# Nanobody mutations at a strand-and-helix site on IroE

A tryptophan on a strand of the IroE protein marks this site, its broad indole ring lying near a helix that mixes hydrophobic and charged side chains. IroE is the target, and the binder is a nanobody. All structures are predicted, and the binding outcomes are computed from them rather than measured.

Target sequence: MMGDGKVLHGEIQQWTVHSKTKQDYVISIHMPESPPPPEGYGVLYVLDGDAYFQLIKEVIRLQAKRSAKTGVSEVIIVGIGYGAKDFHSRRVFDFTPPAESDQLPLRPDGSAWGDTGGAEQFYNFIDYELKPAINKEFPVNQENQSLFGHSLGGLFTLMTMMKNPTSYQAYFACSPSIWWNGEALMQEVPAFMERFEQRHENLDIRLFLAAGGDEKEHLLIAVRKYYEKINEMEQLSVIYKEIEGENHASIIPTVLSTGLRFLR

Starting nanobody: QVQLVESGGGVVQPGRSLRLSCAASGFAIILYVMGWYRQAPGKQRELVASIGIFFGRTNYADSVKGRFTISRDNSKNTMYLQMNSLKPEDTAVYYCAKGNLTRPGTIDYWGQGTQVTVSS

Predicted complex (target, then binder):
């Protein structure tokens, strides 16, 4: 019975979180089976929890049993989702900066993107409310925090890193939608590089970028361009893996093992 | 903008019950330690009951244990205080409080309060 405040190792706990914005979240949390290390558990925040939380949890469960061989450690996994129904429109709002509607191409099915521009509010929810609550409730290592995002969630992951690189120690951006809004993210890269080189030279911040080799050309061009610029930075550990034969829909399972090893 | 709005206070006879509500907006109550405090005339504000982050571990002042129950409904973002077997010494203004995430025991916001009067 969970009503007495006990933490249940090895089980998934879920809470609906009412937000100040229009968005309720379903927060899923999985605690490792092993007791915490002396410094506390690492934490992996998973965007699109509705889609990716269970998959990532199972890969970690299998591989962390043999951590010395796999390089994957047990961590607290925090999935940020919406419930099953209309998460597509909600994620577009949460993951994107403001954009003029005439600056966006139509979706592949010919429809419009809907509401955009909620990224700052979503960042503030995570950074000022969710993360502090997790840090207070669980025995976490605040020096081992990671963020995972795919597609528009990958764009948000990069925006988070560039806004405040110490928010996490590791970032896993898979097939990030850097093409969004005429590649507006690229305009922020020079200022980010300047700030990082000046203030973060002693920080161990890691970025793992991935994309499928069969992704749409404009996505690949944008990701490669971003990687080439960011890779010039000496103080940011960056890896890019372009996986031949994988596409936007197939890339995540293929790249997870590599990405999870890099986050440690 | 954070708001805490208490309701449910009133005048009741000893031995009766009241249920207080605290409707919160501007934040999600499940992410904070939330509490009910009370202040009787001429006295300092005191903790009555609190409910914790996520799992909702509860805490009660000795004077109300077994009679009062704190709870919350996350879908309505509302906290409650069920007050049974009320006594005249329970007469006070009752306040909803939102705790600070990083400084335990510190209160970030208070509601305006609701009066509870237990008398014949």
């Amino acid at each position: 019975m969970m009503g007495d405040g006990k933490v249940l190792h090895g089980e998934i706990q879920q809470w609906t979180v009412h937000s100040k914005t229009k968005q309720d979240y379903v927060i899923s949390i999985h605690m490792p089976e092993s007791p915490p290390p002396p410094e506390g558990y690492g934490v992996l925040y998973v965007l699109d929890g509705d889609a990716y939380f269970q998959l990532i949890k199972e890969v970690i469960r299998l591989q962390a049993k043999r951590s010395a061989k796999t390089g994957v450690s047990e961590v607290i996994i925090v999935g940020i989702g919406y419930g099953a129904k209309d998460f597509h429109s909600r994620r577009v709002f949460d993951f994107t900066p403001p954009a003029e509607s005439d600056q966006l191409p139509l979706r592949p099915d010919g429809s419009a993107w809907g509401d955009t521009g909620g990224a700052e509010q979503f960042y503030n929810f995570i950074d000022y409310e969710l993360k502090p609550a997790i840090n207070k409730e669980f025995p976490v290592n605040q020096e081992n925090q990671s963020l995972f995002g795919h597609s528009l969630g990958g764009l948000f992951t990069l925006m988070t890193m560039m806004k405040n690189p110490t928010s996490y120690q590791a970032y896993f951006a898979c097939s990030p939608s850097i093409w969004w809004n005429g590649e507006a993210l690229m305009q922020e890269v020079p200022a980010f590089m300047e700030r990082f080189e000046q203030r973060h030279e002693n920080l161990d911040i890691r970025l793992f970028l991935a994309a499928g080799g069969d992704e749409k050309e404009h996505l690949l061009i944008a990701v490669r361009k971003y990687y080439e610029k960011i890779n010039e930075m000496e103080q940011l550990s960056v890896i890019y893996k372009e996986i031949e034969g994988e596409n936007h829909a197939s890339i995540i399972p293929t790249v997870l093992s590599t990405g999870l090893r890099f986050l440690r | 903008q954070v708001q805490l709005v208490e309701s449910g206070g009133g005048v009741v006879q000893p031995g009766r019950s009241l249920r207080l509500s605290c409707a919160a907006s501007g934040f999600a109550i499940i992410l904070y330690v939330m509490g009910w405090y009370r202040q009787a005339p001429g006295k300092q504000r005191e903790l009555v009951a609190s409910i914790g982050i996520f799992f909702g571990r509860t805490n009660y002042a000795d004077s109300v244990k077994g009679r009062f129950t704190i709870s919350r409904d996350n879908s309505k973002n509302t906290m409650y205080l069920q007050m049974n077997s009320l006594k005249p010494e329970d007469t006070a203004v009752y306040y909803c409080a939102k705790g600070n995430l990083t400084r335990p025991g510190t209160i970030d916001y208070w509601g305006q309060g609701t009066q509870v009067t237990v008398s014949s």

Numbering runs sequentially along each chain, with no antibody scheme, and the target's tryptophan is Trp15. Each step mutates the template, meaning the best design so far.

## 1. Phe54→Arg

My read on Phe54→Arg is a large predicted loss in affinity. In the template, this CDR2 phenylalanine rests among target Trp15, Ile29, Ala133, Ile134, Glu137 and Phe138, with a backbone hydrogen bond to Trp15. The variant has no reliable pose, plausibly because a charge is costly to bury in this largely hydrophobic pocket. The template stays.

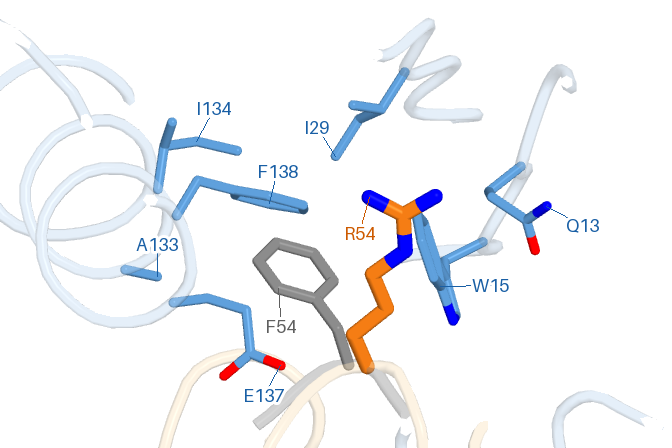
Phe54→Arg overlaid on the template pose, with the old side chain gray, the new one orange, and target residues including Trp15 and Ile134 blue. Only one of the repeated predictions is pictured each time, with dashes for its possible hydrogen bonds; the description keeps to bonds found in a majority of the models.

## 2. Phe55→Tyr + Leu101→Arg

The binder bearing Phe55→Tyr + Leu101→Arg is predicted to fall far below the template. Phe55 in CDR2 covers target Gly5, Val7, Gln13, Trp15, Glu137 and Phe138, while Leu101 in CDR3 meets target Pro132 and Ala133. The variant cannot be placed with confidence. Both mutations add polarity at packing positions, but their effects are inseparable here, and neither is kept.

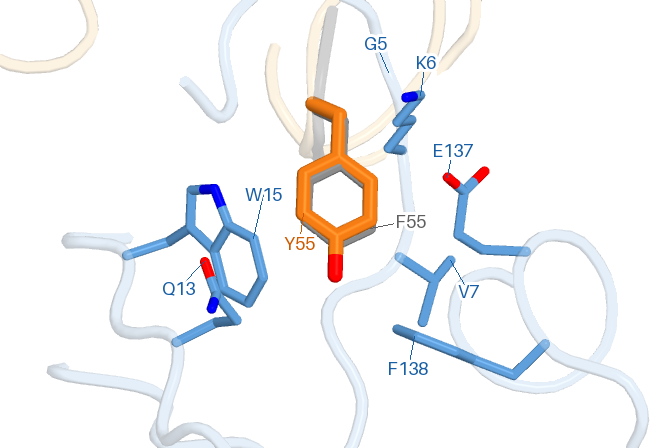
Phe55→Tyr overlaid on the template pose, near target Val7, Trp15 and Phe138.

## 3. Leu101→His

In the modelled complex, the Leu101→His variant binds far less favorably than the template. Leucine's contacts with target Pro132 and Ala133 give way to an uncertain pose. Those small nonpolar side chains probably suit an aliphatic partner better than a polar ring. Leu101 stays.

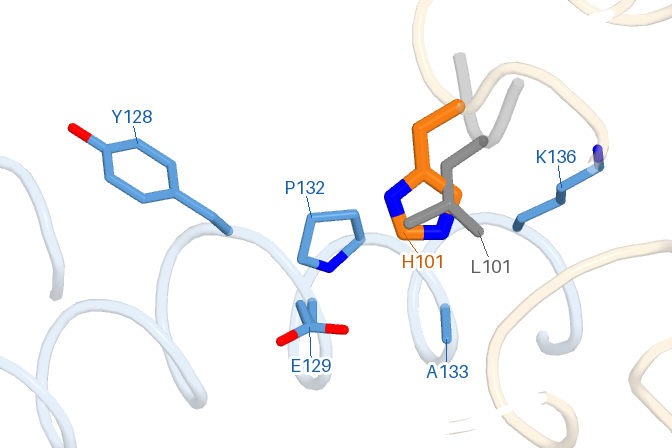
Leu101→His overlaid on the template pose, near target Pro132 and Ala133.

## 4. Phe54→Trp

Evaluating Phe54→Trp suggests much poorer predicted binding. No dependable pose emerges, even though the side chain remains aromatic. The pocket between target Trp15 and Ile134 may be too tight for a second fused ring, and the template keeps Phe54.

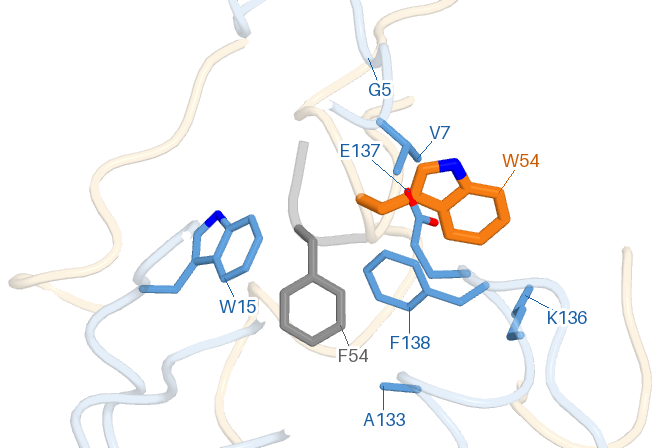
Phe54→Trp overlaid on the template pose, near target Trp15, Glu137 and Phe138.

## 5. Phe55→Lys

Were the binder to take on Phe55→Lys, the expected result would be little change in binding. The ring's packing disappears, and Lys55 instead makes a main-chain hydrogen bond with the backbone of target Gly3. That bond may offset the loss, though the contacts do not fully explain the tie. The template is unchanged.

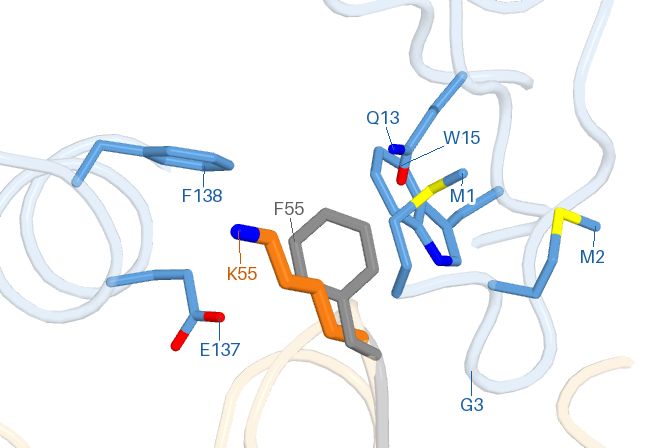
Phe55→Lys with target Met2, Gly3, Gln13 and Trp15.

## 6. Tyr32→Trp

I read Tyr32→Trp as a steep drop in predicted affinity. Tyr32 in CDR1 hydrogen-bonds to Glu129 on the target helix, whereas the variant finds no convincing placement. The bulkier indole probably cannot put a donor where the tyrosine hydroxyl sits. Tyr32 is retained.

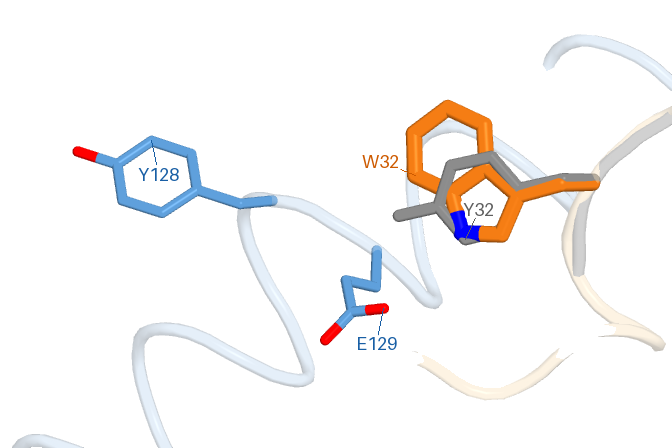
Tyr32→Trp overlaid on the template pose, near target Tyr128 and Glu129.

## 7. Leu31→Ile + Gly56→Thr

The binder carrying Leu31→Ile + Gly56→Thr badly underperforms the template in prediction. Leu31 in CDR1 nestles among target Val17, Phe125, Glu129, Leu130 and Ala133, while Gly56 in CDR2 has no lasting contact. The variant's pose is unresolved. Branching close to the backbone could spoil the fit at 31 or strain the loop at 56. Both mutations are dropped.

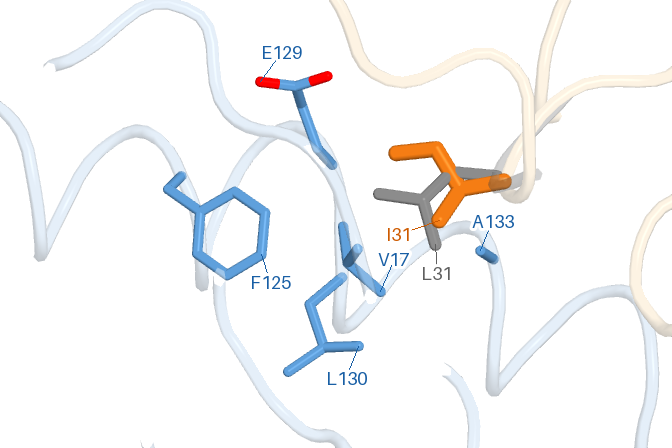
Leu31→Ile overlaid on the template pose, near target Val17, Phe125 and Leu130.

## 8. Phe27→Glu + Phe54→Tyr

Modelled with the target, the Phe27→Glu + Phe54→Tyr variant binds less favorably than the template. Phe27 in CDR1 only grazes target His18 and Glu129, while Phe54 fills the pocket beside target Trp15. No trustworthy pose results. A buried hydroxyl at 54 or a CDR1 loop unsettled by the new charge could be responsible, and the template stands.

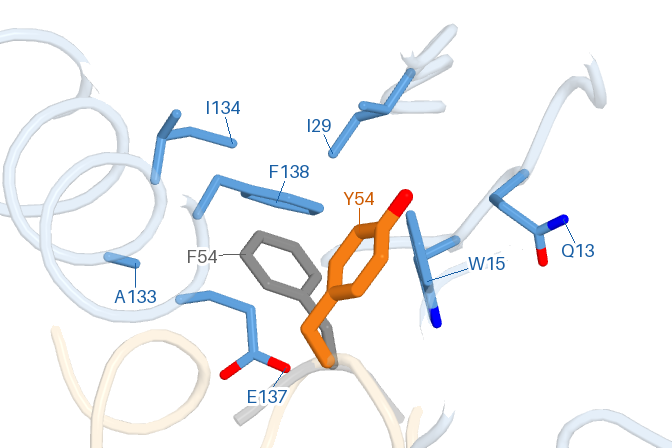
Phe54→Tyr overlaid on the template pose, near target Trp15, Ile29 and Ile134.

## 9. Phe55→Leu

Assessing Phe55→Leu points to better predicted binding. Leucine keeps the contacts with target Gly5, Val7, Trp15, Glu137 and Phe138, trades Gln13 for Lys6, and adds backbone hydrogen bonds with Gly5 and Glu137. Binder Ile53 also reaches target Glu137. The smaller hydrophobic side chain seems to let CDR2 settle closer. This variant becomes the template.

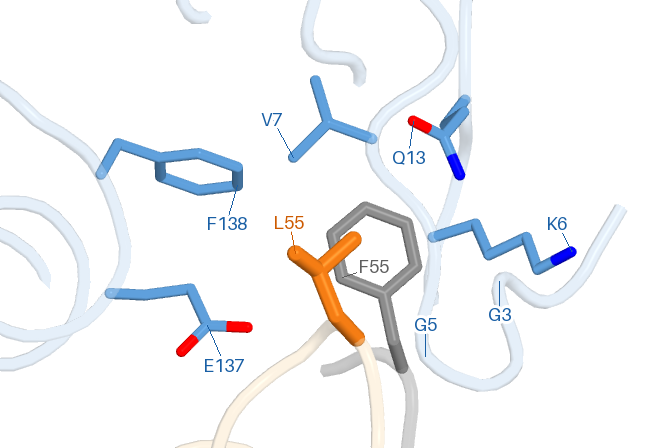
Phe55→Leu with target Gly5, Lys6, Val7 and Glu137.

## 10. Leu55→Ser

If the binder took on Leu55→Ser, a large loss of binding would be expected. Leucine bridges the target's Gly5–Val7 loop and its Glu137 and Phe138, but the serine variant has no clear pose. Serine offers the same backbone groups, so the missing hydrophobic side chain probably matters. Leu55 stays.

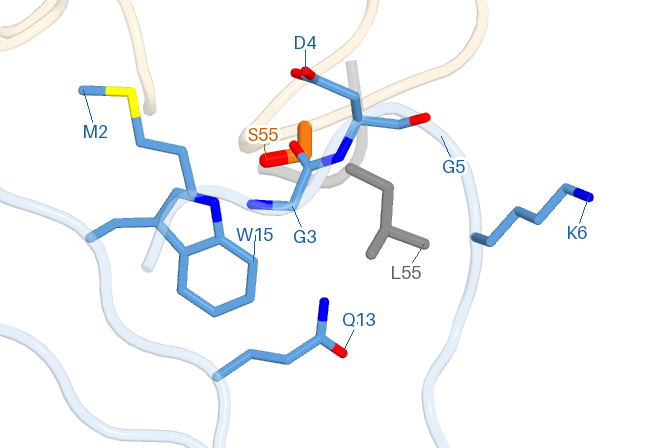
Leu55→Ser overlaid on the template pose, near target Gly5, Lys6 and Trp15.

## 11. Ile30→Val + Phe54→Met

My read on Ile30→Val + Phe54→Met is a gain in predicted affinity. Val30 in CDR1 preserves isoleucine's contacts with target Trp15 and Val17. Met54 keeps the backbone hydrogen bond to target Trp15 and lies against Trp15 and Ile134, giving up Ile29, Ala133 and Glu137.

Elsewhere, binder Leu31 and Asn74 pick up target Leu130 and Thr16 respectively, and binder Asn100 loses a backbone hydrogen bond to target Lys136. Slimmer side chains may let the interface reseat, but neither mutation can be credited alone. Both enter the template.

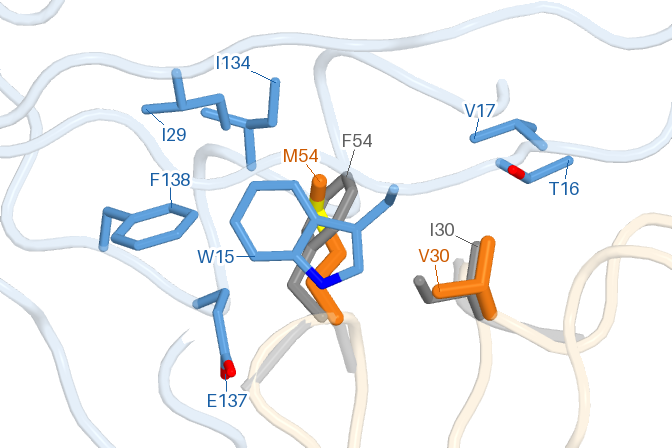
Ile30→Val + Phe54→Met with target Trp15, Val17 and Ile134.

## 12. Thr106→Val

The binder bearing Thr106→Val is predicted to perform like the template. Neither residue at this CDR3 position holds a contact with the target, which may be why exchanging a hydroxyl for a methyl matters little. Thr106 remains.

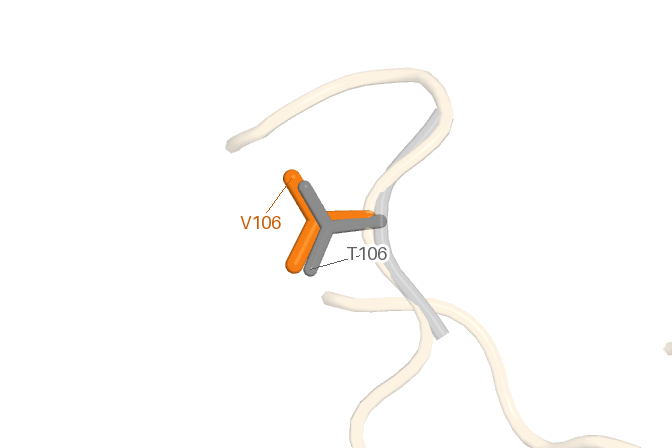
Thr106→Val, with no target residue close enough to draw.

## 13. Ile53→Gly

In the computed complex, the Ile53→Gly variant binds much less favorably than the template. Ile53 in CDR2 lies along target Ala133, Lys136 and Glu137, and without it the pose is uncertain. Glycine removes that packing surface and probably loosens the loop carrying binder Met54 and Leu55. Ile53 is kept.

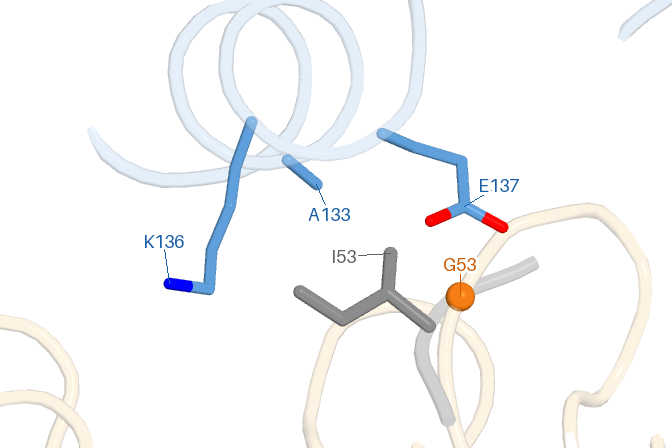
Ile53→Gly overlaid on the template pose, near target Ala133, Lys136 and Glu137.

## 14. Ala28→Ser + Met54→Leu

Evaluating Ala28→Ser + Met54→Leu suggests poorer predicted binding. Ser28 in CDR1 retains alanine's contacts with target Val17 and His18 and adds a hydrogen bond to the His18 backbone. Leu54 retains methionine's contacts and adds target Glu137. These gains do not explain the decline. Desolvating serine or fitting a branched leucine might carry a cost, and neither goes forward.

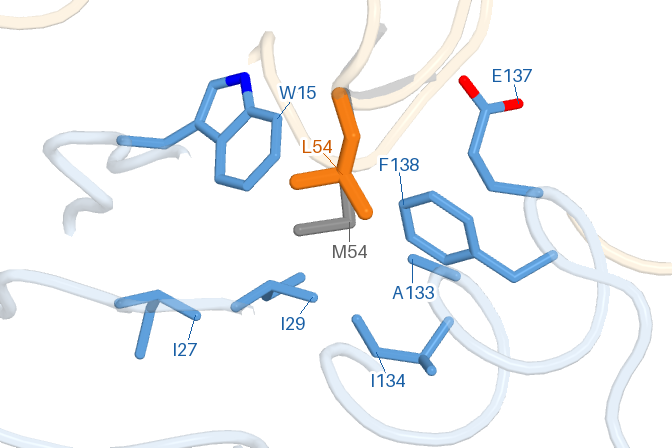
Met54→Leu with target Trp15, Ile134 and Glu137.

## 15. Gly99→Glu

Were the binder to adopt Gly99→Glu, the predicted result would be improved binding. This CDR3 position has no persistent target contact before or after, so the contacts offer no explanation. An effect on loop shape or overall charge is possible. Glu99 joins the template.

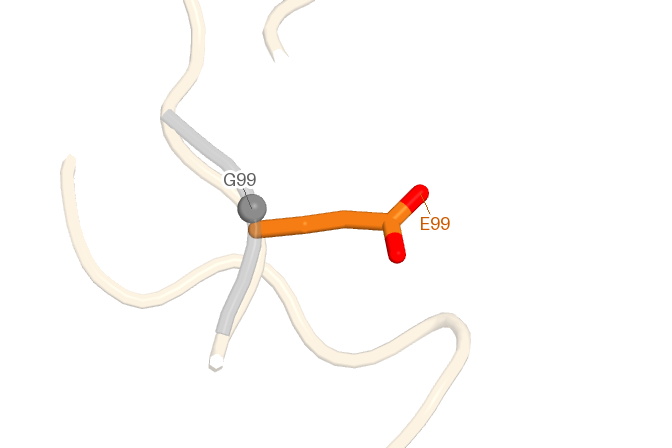
Gly99→Glu, with no target residue near enough to show.

## 16. Leu55→Lys

I read Leu55→Lys as a large loss in predicted affinity. Leucine's packing against target Gly5, Lys6, Val7, Glu137 and Phe138 goes, along with its backbone hydrogen bond, and lysine merely brushes target Gln13 and Trp15. Binder Met54 gains target Ile29, but binder Arg57 loses its salt bridge to target Glu137, and binder Ile53 and Leu101 lose target Ala133 and Glu129 respectively.

Lysine ties with phenylalanine in step 5, but here it replaces a better-ranked residue in an interface that appears to depend on it. The template holds.

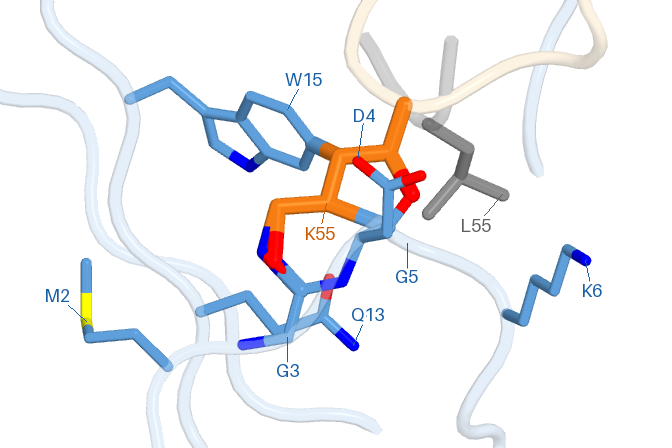
Leu55→Lys with target Gly5, Lys6, Gln13 and Trp15.

## 17. Ile53→Pro

The binder bearing Ile53→Pro is predicted to underperform the template. Proline still touches target Lys136 and Glu137 but loses Ala133. Binder Val33 and Met54 gain packing against target Lys136 and Ala133 respectively, and binder Arg57 gains a hydrogen bond to the backbone of target Glu137. However, the backbone hydrogen bonds from binder Leu55 to target Glu137 and from binder Leu101 to target Lys136 disappear. The rigid ring probably shifts how the loops meet the helix. Ile53 stays.

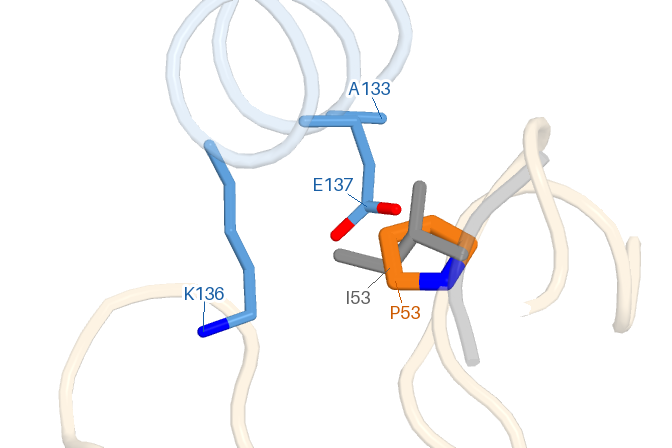
Ile53→Pro with target Ala133, Lys136 and Glu137.

## The resulting design

The best design is the template from step 15, carrying Ile30→Val + Phe54→Met + Phe55→Leu + Gly99→Glu. Its predicted binding is far better than that of the starting nanobody, and its interface is modelled with confidence.

Final sequence: QVQLVESGGGVVQPGRSLRLSCAASGFAIVLYVMGWYRQAPGKQRELVASIGIMLGRTNYADSVKGRFTISRDNSKNTMYLQMNSLKPEDTAVYYCAKENLTRPGTIDYWGQGTQVTVSS

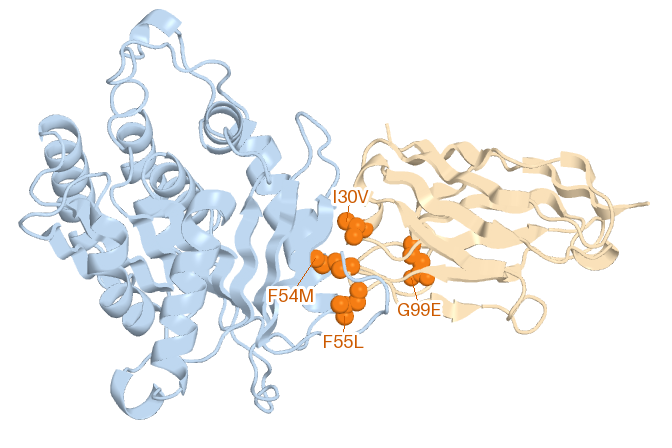
The whole final complex, with the target pale blue, the binder pale orange, and side chains that differ from the start as orange spheres.

## What this target wants from a binder

The predictions favor medium-sized hydrophobic side chains across binder positions 53 to 55: isoleucine along the target helix, methionine between target Trp15 and Ile134, and leucine against the target's N-terminal loop. The support for Met54 comes only in combination with Val30, which lies on target Trp15 and Val17. Binder Leu31 and Leu101 extend the nonpolar surface along the helix.

Around this core, the favored design pairs binder Tyr32 with target Glu129 and binder Arg57 with target Glu137. Binder Glu99 is also preferred to glycine, apparently for indirect reasons.

The predictions disfavor arginine or tryptophan at binder position 54, serine or lysine in place of Leu55, glycine or proline at 53, tryptophan at 32, and histidine at 101. Tyrosine at 54 or 55, leucine at 54 and isoleucine at 31 fare poorly too, but each appears only alongside another mutation, so the case against them is less certain.